# Nanobody variants against a Chloroflexota DUF2795 protein

The target is a DUF2795 domain-containing protein from a Chloroflexota bacterium.

Target sequence: MAEREDPAVRGGEKGGRASLHSPKVSAAQIQVYLKGMDYPSGKQGIISKAKENGAPDNVMAFLNRLPEREYRRPNEVEQEFGKMKSA

Starting nanobody (VHH): QVQLVESGGGLAKPGGSLRLSCVATGTIFFIIYMGWYRQAPGKDRELVAEIADGGSTTYADSVKGRFTISRDDAKNAVYLQMSDLKSEDTAVYYCNIDLLVFDGDWLDERSYWGQGTRVTVSS

Predicted starting complex, target first:
């Protein structure tokens, strides 16, 4: 029963996370934050590019969960998104 | 569905110590932040401490040097070691986690709260 958002959390987030969360993103929208990637690349290269492009916390958290492997094409990141969604 | 189980609250004397625990169970993909907030009667809920996935911590000024937050990712748990307790620390303490979740084809971020555990510091 801890799933519900508590509406009383306002102003009380001083020094902590604001109630403003990252917007929902699709696999295609993640590619916006990977604009300019040079493939092939490892996980860290992908993370660095996303950070450079201003990726929000939910995108960064997803990318931090990517398997450590070589990514040869942009769609391989979308394939990992699909695997995690289905897991 | 995610459930938070808080424990460790109770009555303490000034200068005493308590350790709060919070364990998250259920379908958990990835926890971005874990933290503790508190709410005294008639006041807004305020951050006490939070710890990010990378281990970076943030503390309210009023608890720096007295409280220590830690997390155990293997157990999906967050802890608050409270030392040198003061009457001003009297409040209900709430565990909070911020998860990465999938909502259909969308990646989302969801916040979950415990039911709270009371800490009372009185002489």
């Amino acid at each position: 029963m801890a799933e519900r958002e508590d509406p009383a959390v306002r102003g009380g987030e001083k020094g902590g996370r604001a109630s403003l969360h990252s917007p929902k993103v699709s696999a295609a929208q993640i590619q916006v934050y990977l604009k300019g990637m040079d493939y092939p690349s490892g996980k860290q290269g992908i993370i660095s590019k996303a950070k450079e492009n201003g990726a929000p916390d939910n995108v960064m958290a997803f990318l931090n969960r990517l398997p450590e492997r070589e990514y040869r094409r942009p769609n391989e990141v979308e394939q990992e998104f699909g695997k995690m969604k289905s897991a | 569905q995610v459930q938070l189980v808080e424990s460790g609250g109770g009555l303490a004397k000034p200068g005493g110590s308590l350790r709060l625990s919070c364990v998250a169970t259920g379908t958990i993909f990835f926890i971005i932040y874990m933290g503790w907030y508190r709410q005294a009667p008639g006041k807004d809920r305020e951050l006490v401490a939070e710890i990010a996935d990378g281990g970076s911590t943030t503390y309210a000024d009023s608890v720096k040097g007295r409280f220590t937050i830690s997390r155990d990712d293997a157990k999906n748990a967050v802890y608050l070691q409270m030392s040198d307790l003061k009457s001003e620390d009297t409040a209900v303490y709430y565990c909070n986690i911020d998860l990465l979740v999938f909502d259909g084809d969308w990646l989302d971020e969801r916040s979950y709260w415990g039911q709270g555990t009371r800490v009372t510091v009185s002489s």

The site combines a helical surface, including target A27, I30, N58, F62, R65 and F81, with a long N-terminal loop and the C-terminal tail. Numbering is sequential along each chain and follows no antibody scheme. All structures, and every gain, loss or tie in binding, are computed rather than measured.

Each variant is compared with the template, the best design so far. The first template is the starting nanobody, which cannot be placed reliably on the target.

## 1. D103->N

The D103->N variant's predicted affinity decreases. The mutation removes a negative charge from CDR3 while keeping the side chain's shape. Neither design has a dependable pose, so contacts cannot explain the drop.

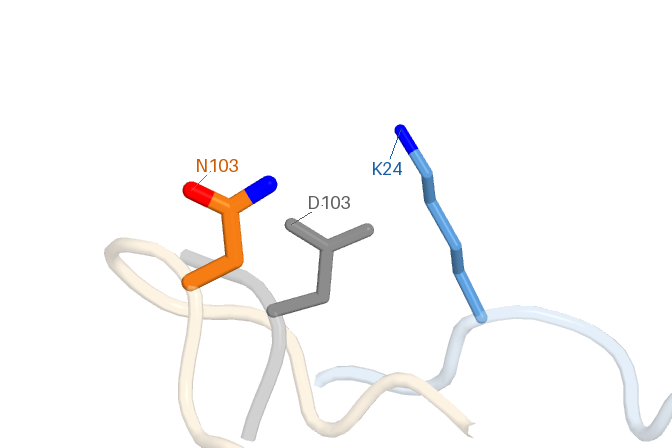
D103->N with target K24, showing the old side chain in gray, the new one in orange and the target residue in blue. These views use one predicted model apiece and draw its polar contacts as dashes; the text follows the consensus of the predictions, so the two can differ.

## 2. F29->I

The sequence containing F29->I is predicted to bind more loosely. An aromatic ring in CDR1 gives way to a smaller, branched side chain. The ring may offer useful surface, but the binding mode remains unresolved.

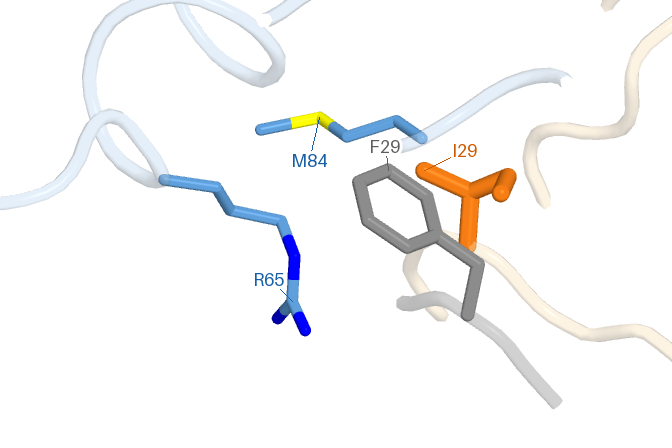
F29->I with target R65 and M84.

## 3. D105->P

The computed effect of D105->P is roughly neutral, and the template stays. Proline removes a charge and restricts the CDR3 backbone, yet the nanobody still finds no convincing position on the target.

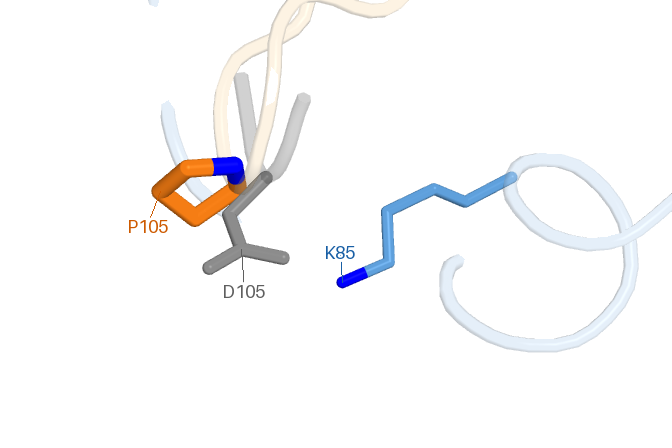
D105->P with target K85.

## 4. D108->N

With D108->N, the binder is expected to bind less tightly. This hints that CDR3 benefits from a carboxylate here, although neither model is certain enough to identify a partner.

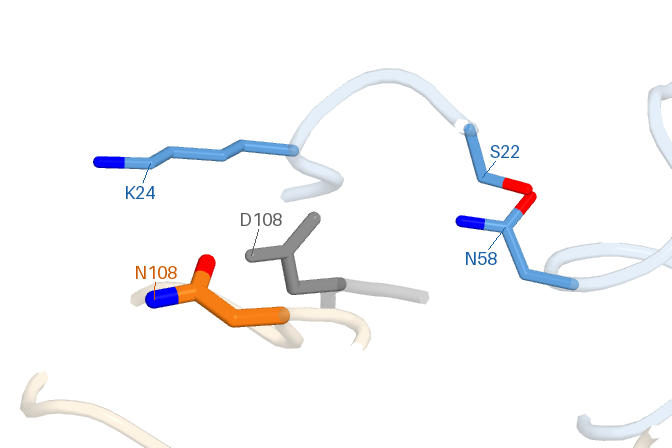
D108->N with target S22, K24 and N58.

## 5. L100->I

For L100->I, the computed binding call is essentially unchanged. The variant does yield an interpretable pose, with its CDR3 isoleucine against target N58. The two hydrophobic isomers seem comparable in this background, and the template keeps leucine.

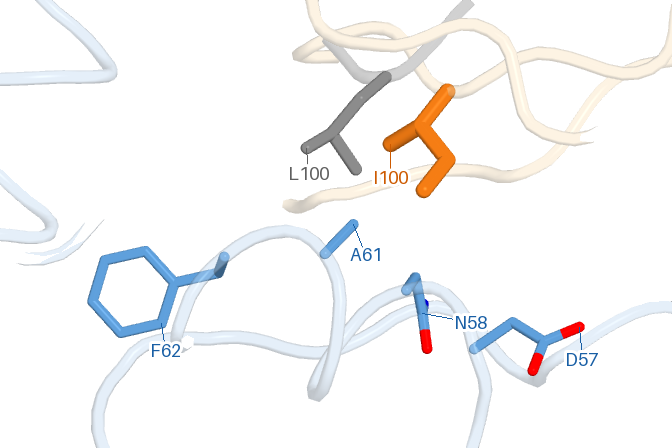
L100->I with target D57, N58, A61 and F62.

## 6. L107->E

The L107->E variant's modelled affinity falls. A hydrophobic CDR3 side chain becomes charged, which would be costly if it has to be buried. Without a trustworthy pose for either design, that remains a guess.

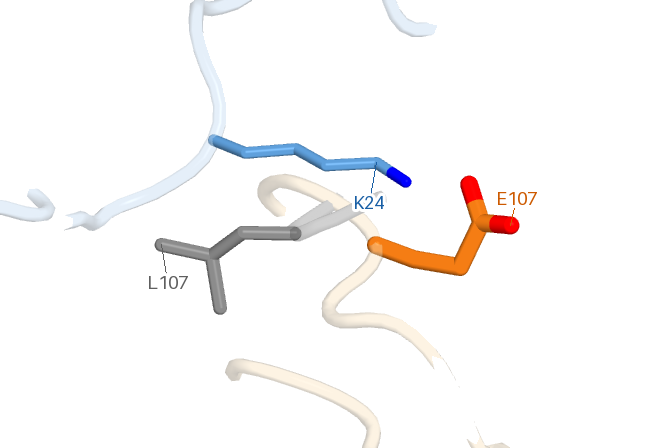
L107->E with target K24, the old binder superimposed on the new pose.

## 7. D105->T

The sequence containing D105->T is predicted to bind more tightly and becomes the template. The nanobody now adopts a defined pose, with a main-chain hydrogen bond between its T105 and target A27. Losing the charge is probably not enough, since proline does that without benefit. Threonine retains a backbone NH and may favor a loop shape suited to this pairing.

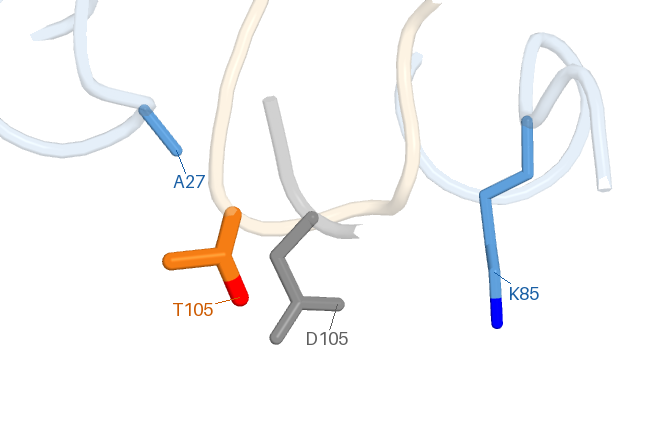
D105->T with target A27 and K85.

## 8. L107->M

The computed effect of L107->M is detrimental. Both residues form a backbone hydrogen bond with target V25. Leucine nestles against target I30, V59 and F62, whereas methionine meets V25, N58, V59 and F81. Binder L100 also loses target A61 and F62, and binder R71 comes near the like-charged target R65. Branched leucine seems to fit this hydrophobic patch better than flexible methionine.

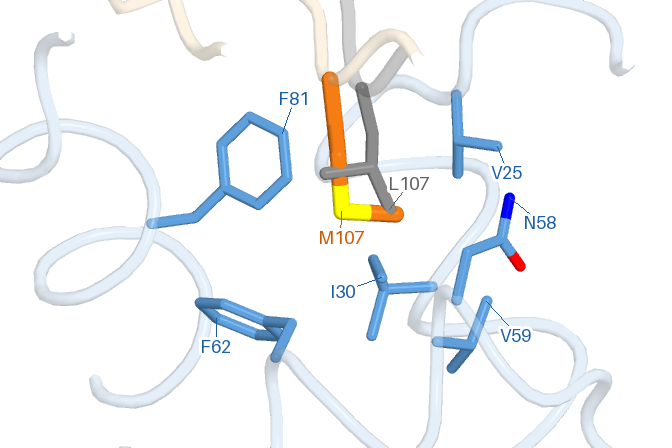
L107->M with target V25, I30, N58, V59, F62 and F81.

## 9. S111->R

With S111->R, the binder is predicted to hold the target more tightly, and the mutation is carried forward. Serine at this CDR3 position has no consistent partner. Arginine lies against target E5 and L20, forming both a salt bridge and a backbone hydrogen bond with E5. Binder F29 also gains contact with target F62 and R65. Reach, charge or both could account for the gain.

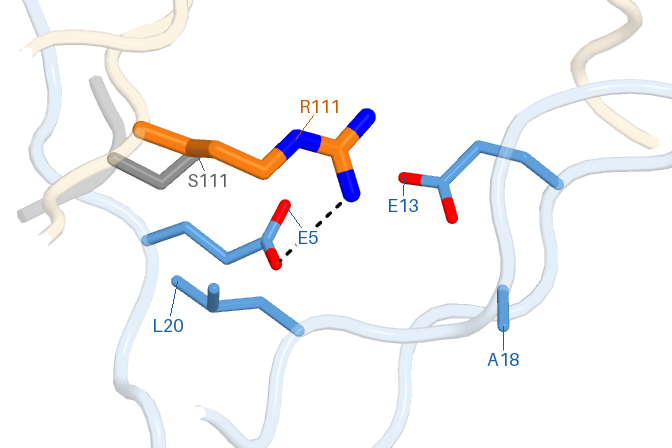
S111->R with target E5, E13, A18 and L20.

## 10. Y112->N

For Y112->N, the computed call is weaker binding than the template. The CDR3 tyrosine rests on target A2 and R4, while asparagine makes no lasting contact. Binder L4 also loses target A2. Despite new contacts elsewhere, the broad ring seems useful for holding the target's N-terminus.

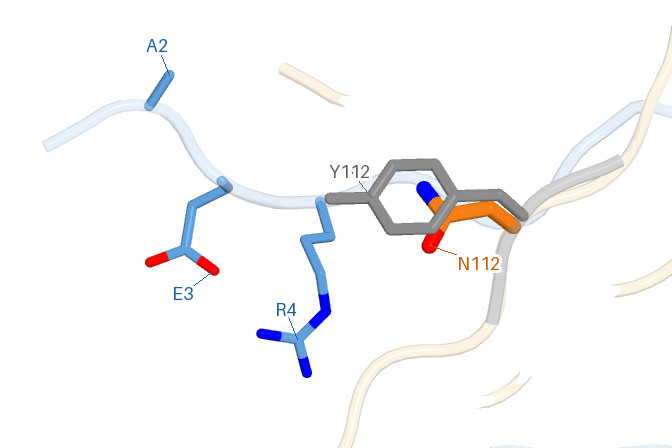
Y112->N with target A2, E3 and R4.

## 11. L100->T

The L100->T variant's predicted affinity drops sharply. In the template, leucine sits against target N58, A61 and F62; with threonine, the whole pose becomes uncertain. Isoleucine, also beta-branched, is tolerated in the starting background, so threonine's smaller size and polarity are the likelier problems.

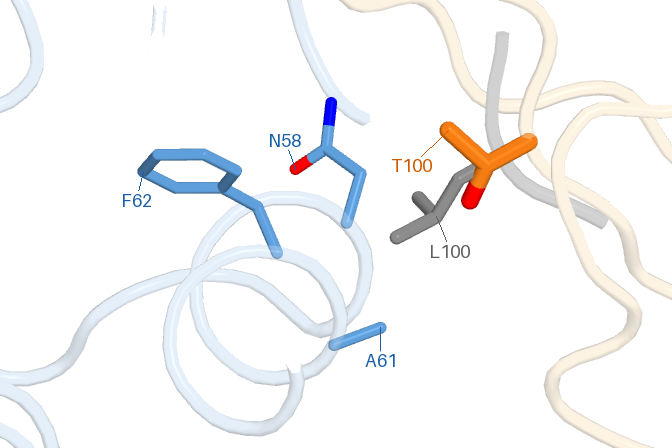
L100->T with target N58, A61 and F62.

## 12. E109->D

The sequence containing E109->D is expected to bind more loosely. The CDR3 glutamate contacts target L20 and N58, whereas aspartate only grazes H21, S22 and N58. Binder R111 also loses its hold on target E5. Because the charge is preserved, the shorter reach is the probable cause.

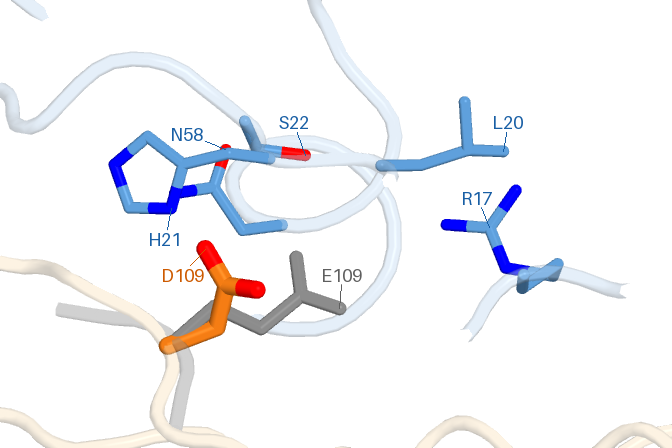
E109->D with target L20, H21, S22 and N58.

## 13. R111->Y

The modelled effect of R111->Y is about neutral, so arginine stays. Tyrosine gives up the salt bridge and other contacts with target E5 and instead hydrogen-bonds to the backbone of target L20. Positive charge therefore looks dispensable here. What both residues offer over serine may be the length to reach the target's loop.

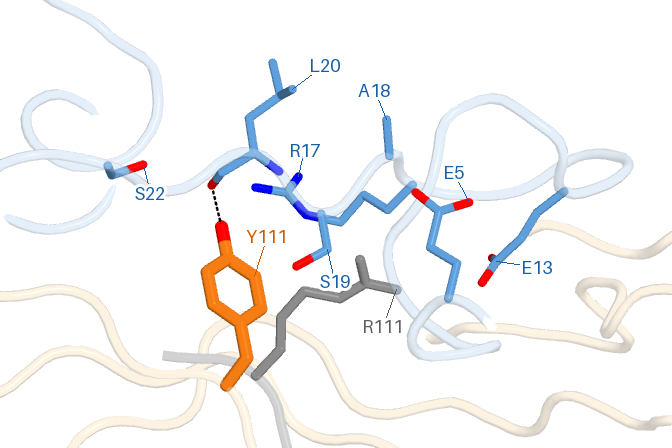
R111->Y with target E5, E13, R17, A18 and L20.

## 14. E109->V

With E109->V, the binder is predicted to bind far less tightly. Valine keeps contact with target N58 but, like aspartate, misses L20. The salt bridges from binder D98 to target R17 and from binder R111 to target E5 disappear, and binder L107 leaves target I30. Losing both length and polarity may unsettle much of CDR3.

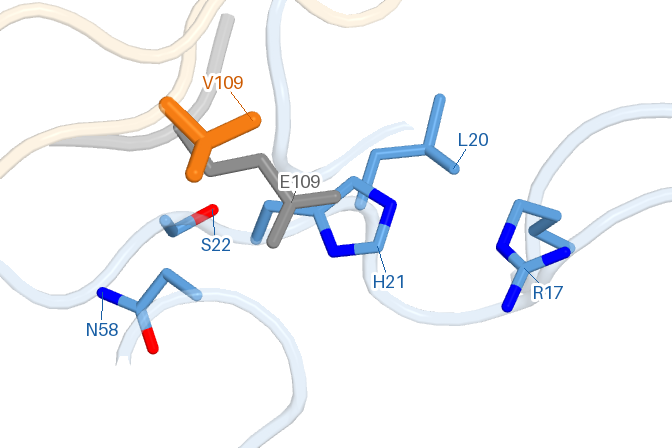
E109->V with target R17, L20 and N58.

## 15. F30->L

For F30->L, the computed binding call is improved, making this the new template. The CDR1 phenylalanine touches target R65, while leucine meets both A61 and R65. Binder E109 gains a hydrogen bond to target N58, although binder I32 loses target A61. The smaller side chain plausibly settles more closely against the helix.

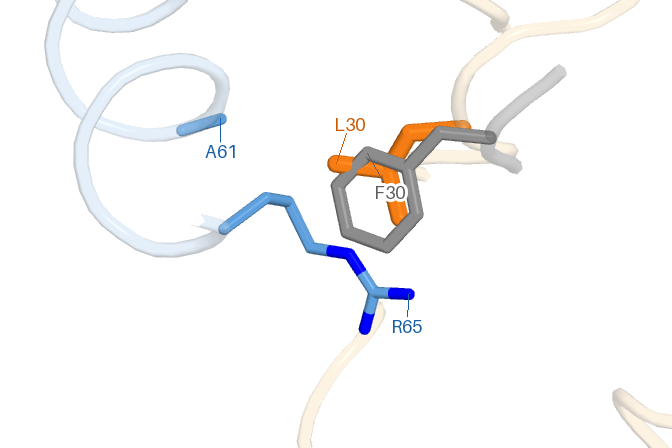
F30->L with target A61 and R65.

## 16. D98->E

The D98->E variant's predicted affinity falls steeply. Both CDR3 acids form a salt bridge with target R17, but only aspartate also packs against it. Binder Y37 and R45 lose target E13, and binder D108 loses its salt bridge to target R4. The extra methylene may preserve the charge pair at the cost of displacing the target's loop.

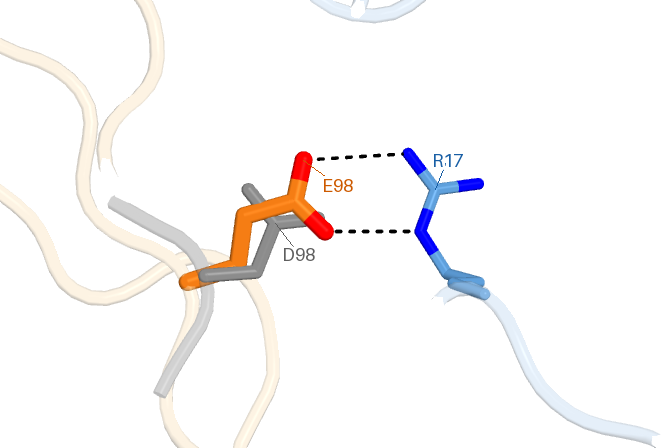
D98->E with target R17.

## The best design and what the target favors

The best design is F30->L + D105->T + S111->R. It is predicted to bind far better than the start, with a confidently modelled interface.

Final sequence: QVQLVESGGGLAKPGGSLRLSCVATGTIFLIIYMGWYRQAPGKDRELVAEIADGGSTTYADSVKGRFTISRDDAKNAVYLQMSDLKSEDTAVYYCNIDLLVFDGTWLDERRYWGQGTRVTVSS

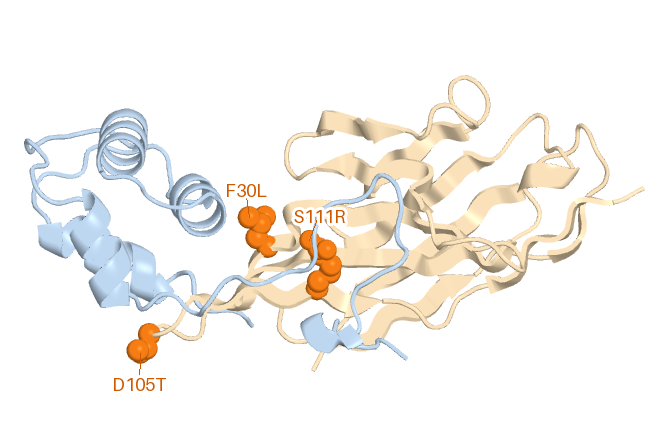
The final complex, with the target in pale blue, the binder in pale orange and the side chains that differ from the start as orange spheres.

On the helical surface, the predictions favor hydrophobic binder residues: leucine at 30, 100 and 107, and phenylalanine at 29, gathered around target A61, F62 and R65. Threonine is preferred at binder position 105, whose backbone pairs with target A27.

Along the target's N-terminal loop, they favor acids of specific length: binder D98 against target R17, and binder E109 spanning target L20 and N58. They also favor an acid at 108 and an aromatic ring at 112, both facing target R4, and a long side chain at 111, either arginine or tyrosine. Binder F102, W106 and framework residues such as Y37, R45 and W113 also line the interface, but their preferences are untested.

The predictions argue against small polar residues at binder positions 100 and 112, glutamate or methionine at 107, and neutralizing 108. They also disfavor lengthening 98 or shortening 109, even when the charge is kept.